The target was a LURP-one-related protein from Chryseobacterium, possibly a single domain of it: MEYKIVFSKNSTDIVDSSGSIIFKTVCKTYFFKRKYFVYDSTDNLLLVFQKTDFLLIFLKTKILLNNLDHSFEYKKSGLSYFLIMNDITITFRGMLVGYLRTQFIADNKIIGYINEEYEFPNNKMNITFINEDRLNQYCLILFIIATVNYWDSH

The starting design was a 68-residue helical minibinder: GILERLYEQLKRELAKIGDFTPEQVKKLNKVDKMVDRVLDKIESSPEDIEKDVEQFVKIIDMAEEILQ

Predicted complex (target, then binder):
Amino acid sequence: MEYKIVFSKNSTDIVDSSGSIIFKTVCKTYFFKRKYFVYDSTDNLLLVFQKTDFLLIFLKTKILLNNLDHSFEYKKSGLSYFLIMNDITITFRGMLVGYLRTQFIADNKIIGYINEEYEFPNNKMNITFINEDRLNQYCLILFIIATVNYWDSH
Amino acid sequence: GILERLYEQLKRELAKIGDFTPEQVKKLNKVDKMVDRVLDKIESSPEDIEKDVEQFVKIIDMAEEILQ
């Protein structure tokens, strides 16, 4: 299973290999906050989260609304990102070395990969999962929450 | 924040190169661990934030030197 990140005028989308939109993410900017709204392919609102700039140095994240079928906690520790659910934790860690693909880990098992290739103004990013699994959508959600602030490089 | 932007800018420059020697990989992995530690410190204990931001910038500079 392969997914791509597609940038458009008013949204950033995750699309599958057929080009179908899986998630559409829209940003609304407020004075010192940005709110992100994640929709499914039929425009149902799935998730709202907020990024607040702490001391103008780093961003803090707060989940404001979750309409997905499972609750979770989002956590960042250094370069590692976690989506914590009752029975499983999904994580990935940012890496500087490009040939060592970033890995989604769940229960100490690799379940997917993030590949990033240089391109101006935004790098091309592809996500590949080893198996069809209900966790895959939550890996995509974690990826959106963790990386959306880098999409605002315009 | 500025710290996330600097780290991602470095990642973009490294992705542009694409290939590294085993020695460069070893050194870049060490840089990753140093970044991880400093970011965790800033986020958990920001009372020394000015010094820790300076250390972060030095770590980024080390990564750039590895490429020379």

The binder's first two helices covered a largely hydrophobic site. Target Ile57 and Phe58 met its N-terminus, while target Leu79, Leu96 and Val97 lay against its helical faces, with Lys76, Arg93 and Glu116 providing charges nearby. Nothing was assayed; all structures and effects on binding were computed.

## Round 1: D32H + P46E

Binder Asp32, in helix 2, hydrogen-bonded to target Arg93 and the Leu96 backbone; loop residue Pro46 had no stable contact. The pair was predicted to weaken binding. No reliable pose emerged, and I suspected the loss of Asp32's bonds.

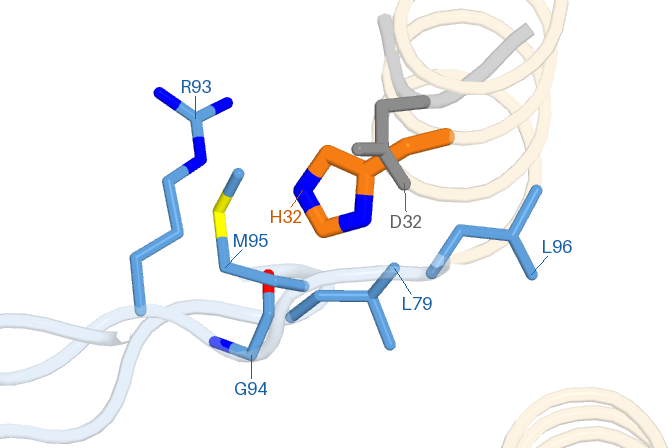
D32H near target Arg93 and Leu96, with the old side chain gray, the new one orange and target residues blue. These views use one predicted model apiece and draw its polar contacts as dashes; the text goes by what most predictions agree on, which may be fewer bonds.

## Round 2: E4N + K16L

In helix 1, Glu4 rested on target Phe58 and Tyr150 and bonded to the Leu59 backbone, while Lys16 touched target Tyr118. Relative to the starting design, the modelled interaction was weaker. The binder could not be placed reliably, leaving the responsible swap unclear.

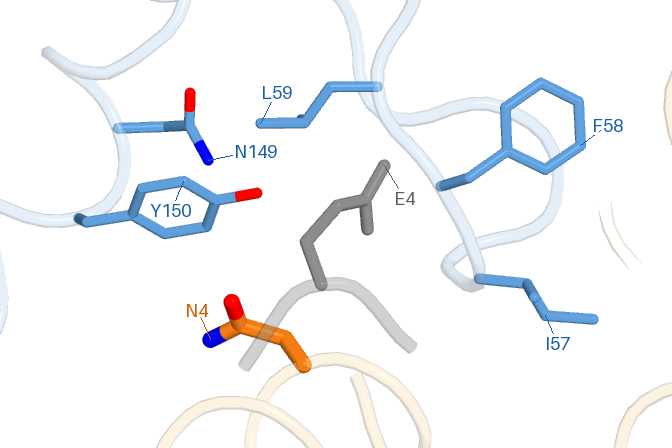
E4N, laid onto the earlier pose, near target Phe58, Leu59 and Tyr150.

## Round 3: D32K

This swap alone replaced the aspartate nestled against target Met95 and Leu96. The prediction flagged a possible affinity loss, with no dependable pose. Lysine probably could not replace a carboxylate that accepted a backbone hydrogen bond, and it brought positive charge toward target Arg93.

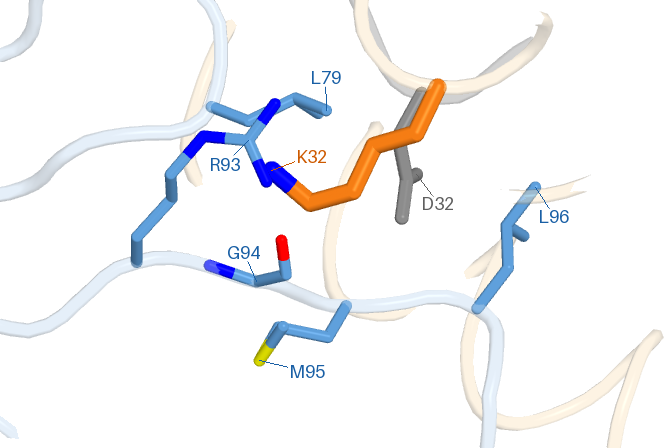
D32K, laid onto the earlier pose, near target Arg93, Met95 and Leu96.

## Round 4: D40V

Asp40, in helix 2, only grazed target Ser77 and Gly78. Valine was predicted to strengthen binding greatly, and this became the current lead. It made equally little contact, but binder Glu43 gained a hydrogen bond to the target Gly78 backbone. Removing a poorly partnered charge may have let the helix settle.

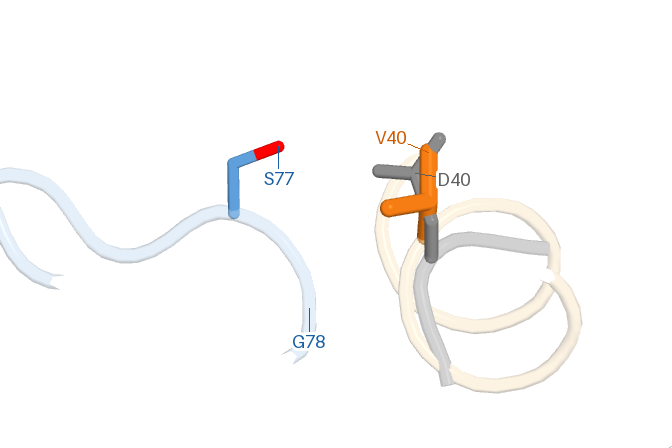
D40V beside target Ser77 and Gly78.

## Round 5: L14F + G18Y

Leu14, in helix 1, leaned on target Leu96, and loop residue Gly18 brushed target Tyr99. Against the current lead, the computed interaction was weaker. Phe14 still met Leu96, Tyr18 found no lasting partner, and binder Arg12 lost its bond to the target Pro121 backbone. The added bulk apparently bought nothing.

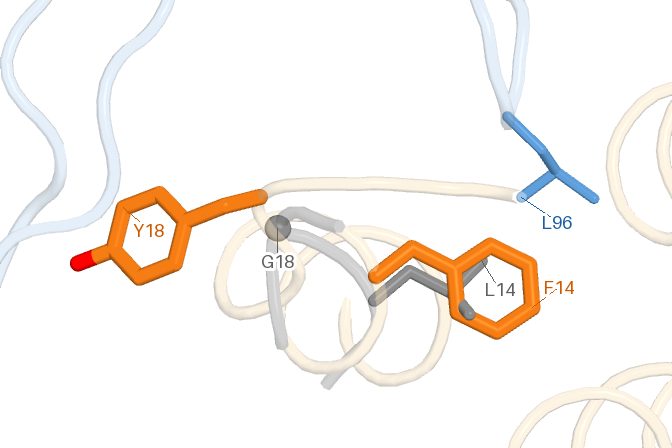
L14F + G18Y with target Leu96.

## Round 6: E4N + V25T

Glu4 lay against target Phe58, Leu59 and Tyr150; Val25, in helix 2, skimmed target Tyr99. The model flagged a possible large affinity loss. Asn4 merely brushed target Lys76, Thr25 scarcely reached target Val97, and binder Gly1 and Leu3 lost backbone bonds to target Asp53 and Ile57. Shortening residue 4 probably loosened the N-terminus.

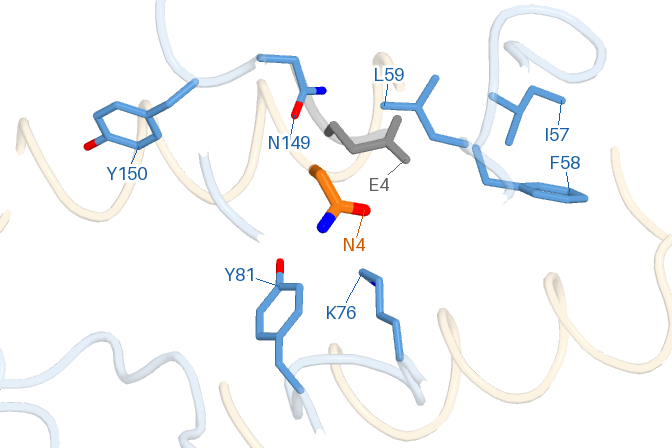
E4N near target Phe58, Leu59, Lys76 and Tyr150.

## Round 7: D36N

Asp36, in helix 2, touched target Leu79 and bonded to its backbone. The amide was predicted to weaken binding. Asn36 kept both interactions, although binder Arg12 lost its bond to target Pro121. The local contacts did not explain the result; perhaps a charged acceptor was preferable.

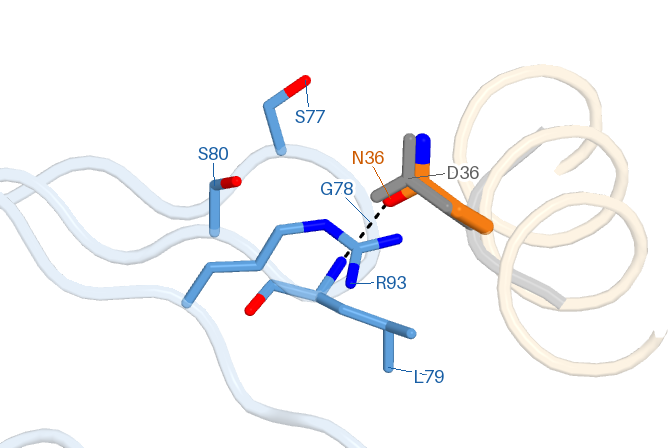
D36N near target Leu79 and Arg93.

## Round 8: L14I + D36M

These swaps changed side chains resting on target Leu96 and Leu79, respectively. The modelled interaction was far weaker than the current lead's, and no convincing pose formed. Methionine could not reproduce Asp36's hydrogen bond, though Ile14 may also have contributed.

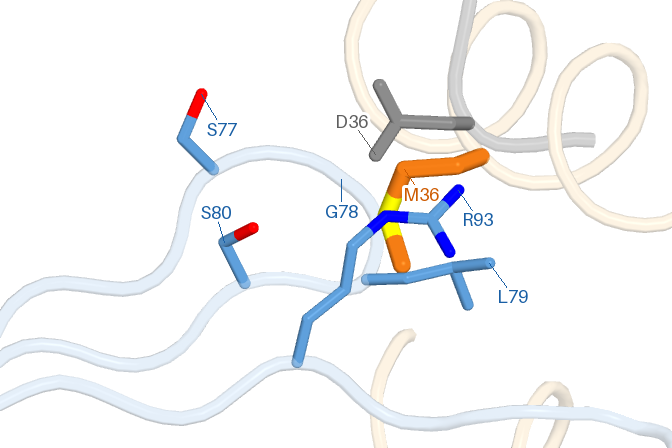
D36M, laid onto the earlier pose, near target Gly78 and Leu79.

## Round 9: I2M + K16L

Ile2 touched target Ile57 and made backbone bonds with Leu56 and Ile57; Lys16 lay on target Tyr118. The prediction flagged a possible affinity gain, and both swaps were kept. Met2 retained the backbone bonds, but both packing contacts disappeared, as did binder Arg12's bond to target Pro121. These losses did not explain the gain, though tolerance of K16L cast suspicion on E4N in round 2.

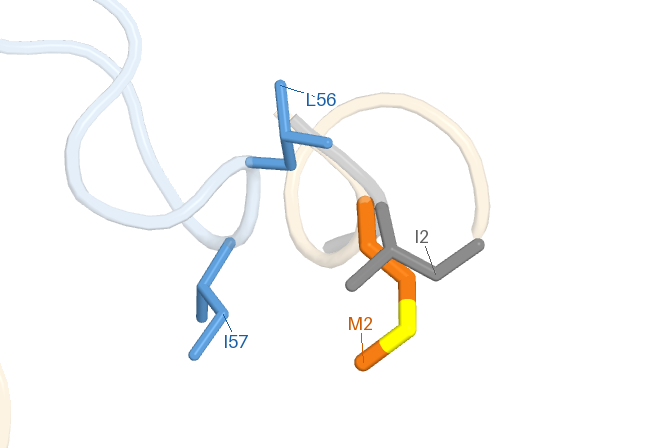
I2M beside target Leu56 and Ile57.

## Round 10: L10H + N29D

Leu10, in helix 1, pressed against target Leu96, while Asn29, in helix 2, hardly reached target Val97. The pair was predicted to weaken binding severely. No trustworthy pose remained, plausibly because a polar ring and a new charge suited this greasy patch poorly.

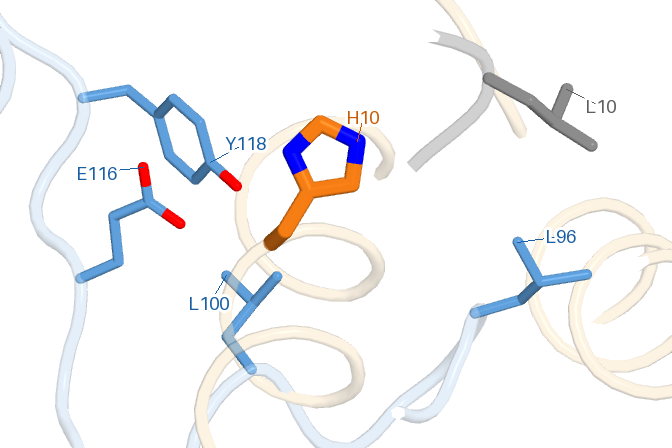
L10H, laid onto the earlier pose, near target Leu96 and Tyr118.

## Round 11: L3I + L14G

Leu3 held target Ile57 through backbone bonding and packing, and Leu14 covered target Leu96. Relative to the current lead, the computed interaction was much weaker. Ile3 preserved its contacts, whereas Gly14 had none that lasted. Glycine was the likelier cause, since it removed hydrophobic cover and tends to destabilize helices.

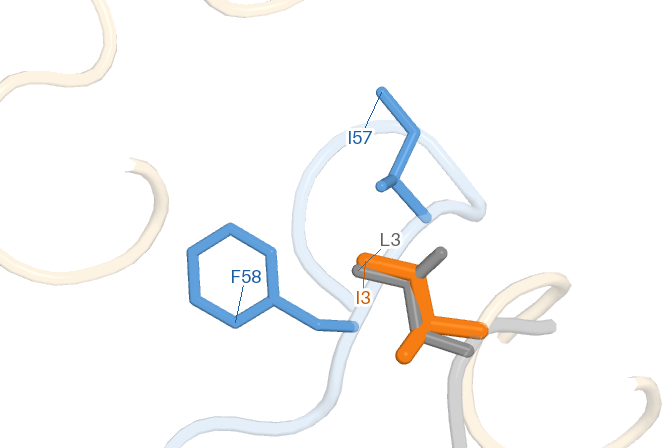
L3I beside target Ile57 and Phe58.

## Round 12: K11R + L39M

Lys11, in helix 1, lay on target Leu96; Leu39, in helix 2, covered target Gly78 and Leu79. The model flagged a possible affinity gain, and both swaps joined the current lead.

Arg11 hydrogen-bonded to target Met95, Arg101 and Thr102 and formed a salt bridge with Glu116. Met39 kept leucine's contacts, while binder Leu3 and Glu43 gained packing on target Phe58, and Arg12 on Tyr118. The guanidinium's network probably outweighed repulsion from Arg101, although neither swap was tried alone.

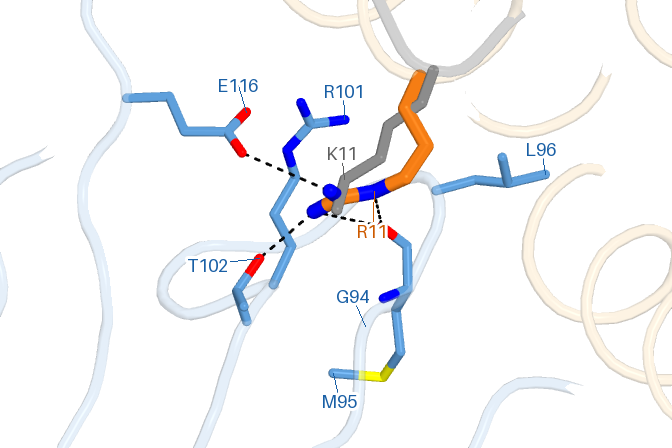
K11R among target Met95, Arg101, Thr102 and Glu116.

## Round 13: R12L + D32N

Arg12, in helix 1, touched target Tyr118 and bonded to Asn123; Asp32 bonded to the target Leu96 backbone. Together the swaps were predicted to weaken binding sharply, and the pose became uncertain. This fitted a need for aspartate at 32, but losing Arg12 could also have mattered.

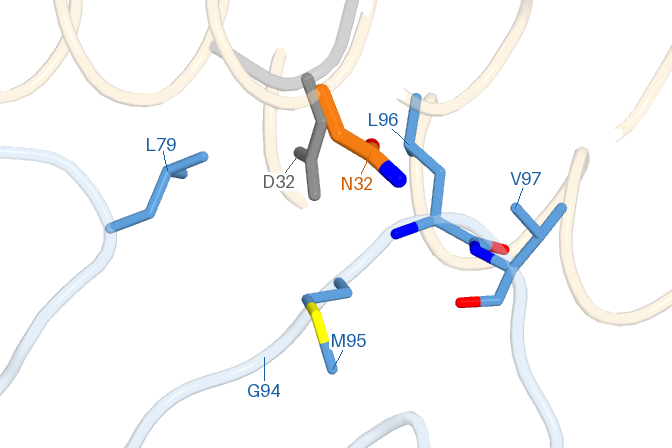
D32N, laid onto the earlier pose, near target Met95 and Leu96.

## Round 14: L14V + D48N

Leu14 sat on target Leu96, and loop residue Asp48 had no persistent target contact. The modelled interaction was stronger than the current lead's, so both were carried forward. Val14 touched target Val97 as well as Leu96, while Asn48 stayed unengaged. A compact hydrophobe may have fitted best here, though every swap at 14 had a companion.

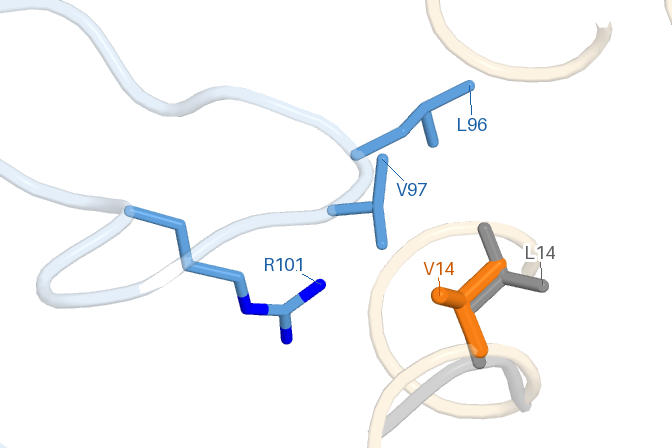
L14V beside target Leu96 and Val97.

## Round 15: Y7W + K27R

Tyr7, in helix 1, touched target Leu79 and bonded to the Gly94 backbone; Lys27, in helix 2, had no regular target partner. The prediction flagged a possible affinity gain, and both were retained. Trp7 gave up that bond but spanned target Leu79 and Leu96, suggesting that broader hydrophobic cover paid off. Arg27 remained unengaged, and binder Leu16 lost a contact it had picked up with target Tyr118.

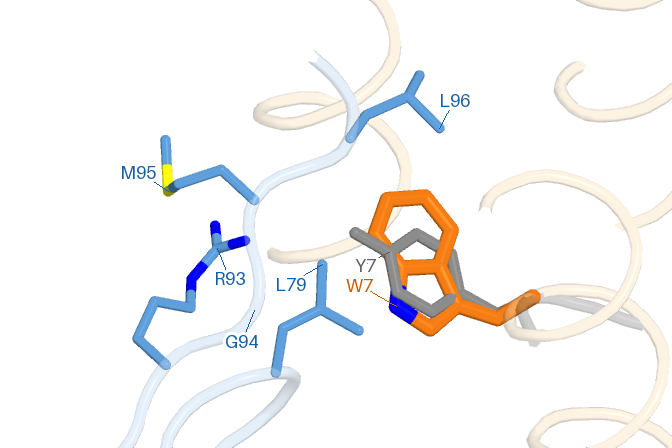
Y7W near target Leu79, Gly94 and Leu96.

## Round 16: E43Q

Glu43, in helix 2, touched target Phe58, bonded to the Gly78 backbone and formed a salt bridge with Lys76. Glutamine was predicted to weaken binding. It kept everything except the salt bridge, which suggested that the charge itself mattered.

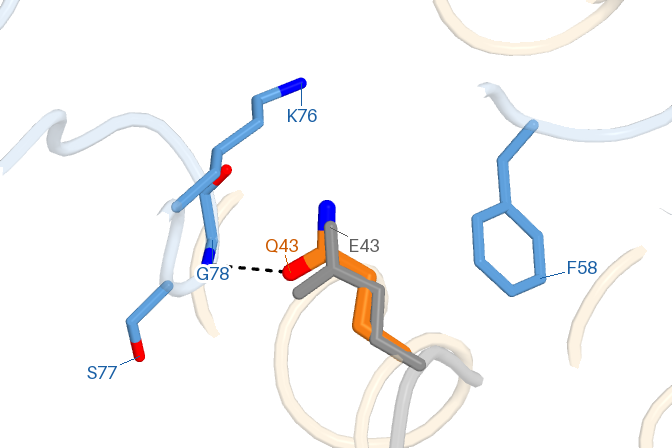
E43Q among target Phe58, Lys76 and Gly78.

## Round 17: E4D + W7Y

Glu4 touched target Phe58 and Leu59 and bonded to the latter's backbone; Trp7 bridged target Leu79 and Leu96. Against the current lead, the computed interaction was weaker.

Asp4 kept only the Leu59 packing, probably for lack of reach. Tyr7 touched both leucines and bonded to the Leu96 backbone, but binder Leu3 lost target Phe58, and Arg11 lost its Gly94 contact and backbone bond with Arg101. Either swap could have contributed.

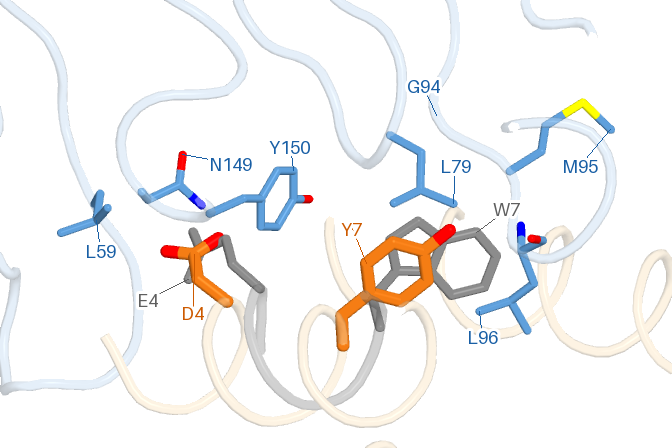
E4D + W7Y near target Leu59, Leu79 and Leu96.

## What the target wants

The best design came from round 15 and was predicted to bind far better than the start, with a confidently modelled interface: GMLERLWEQLRREVALIGDFTPEQVKRLNKVDKMVDRVMVKIESSPENIEKDVEQFVKIIDMAEEILQ

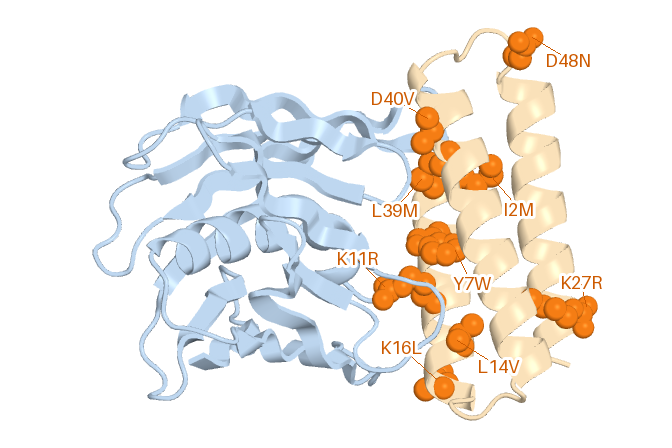
The final complex, with the target pale blue, the binder pale orange and side chains that differ from the start as orange spheres.

The predictions favored hydrophobic cover over target Leu79, Leu96 and Val97, supplied by binder Trp7, Leu10 and a compact Val14, alongside Leu28, Val35 and Met39. The binder's N-terminal backbone paired with target Leu56 and Ile57, while Leu3, Ile42 and Ile49 rested on Phe58.

Around this core, they favored glutamate at binder position 4 to reach the target Leu59 backbone, aspartates at 32 and 36 for the Leu96 and Leu79 backbones, Arg11 toward target Glu116, and Glu43 toward target Lys76. At position 40, valine was strongly preferred to aspartate.

Single swaps argued against reversing the charge at 32 or neutralizing 36 or 43. Paired swaps argued, less directly, against shortening residue 4, making residue 10 polar, or placing glycine or an aromatic ring at 14.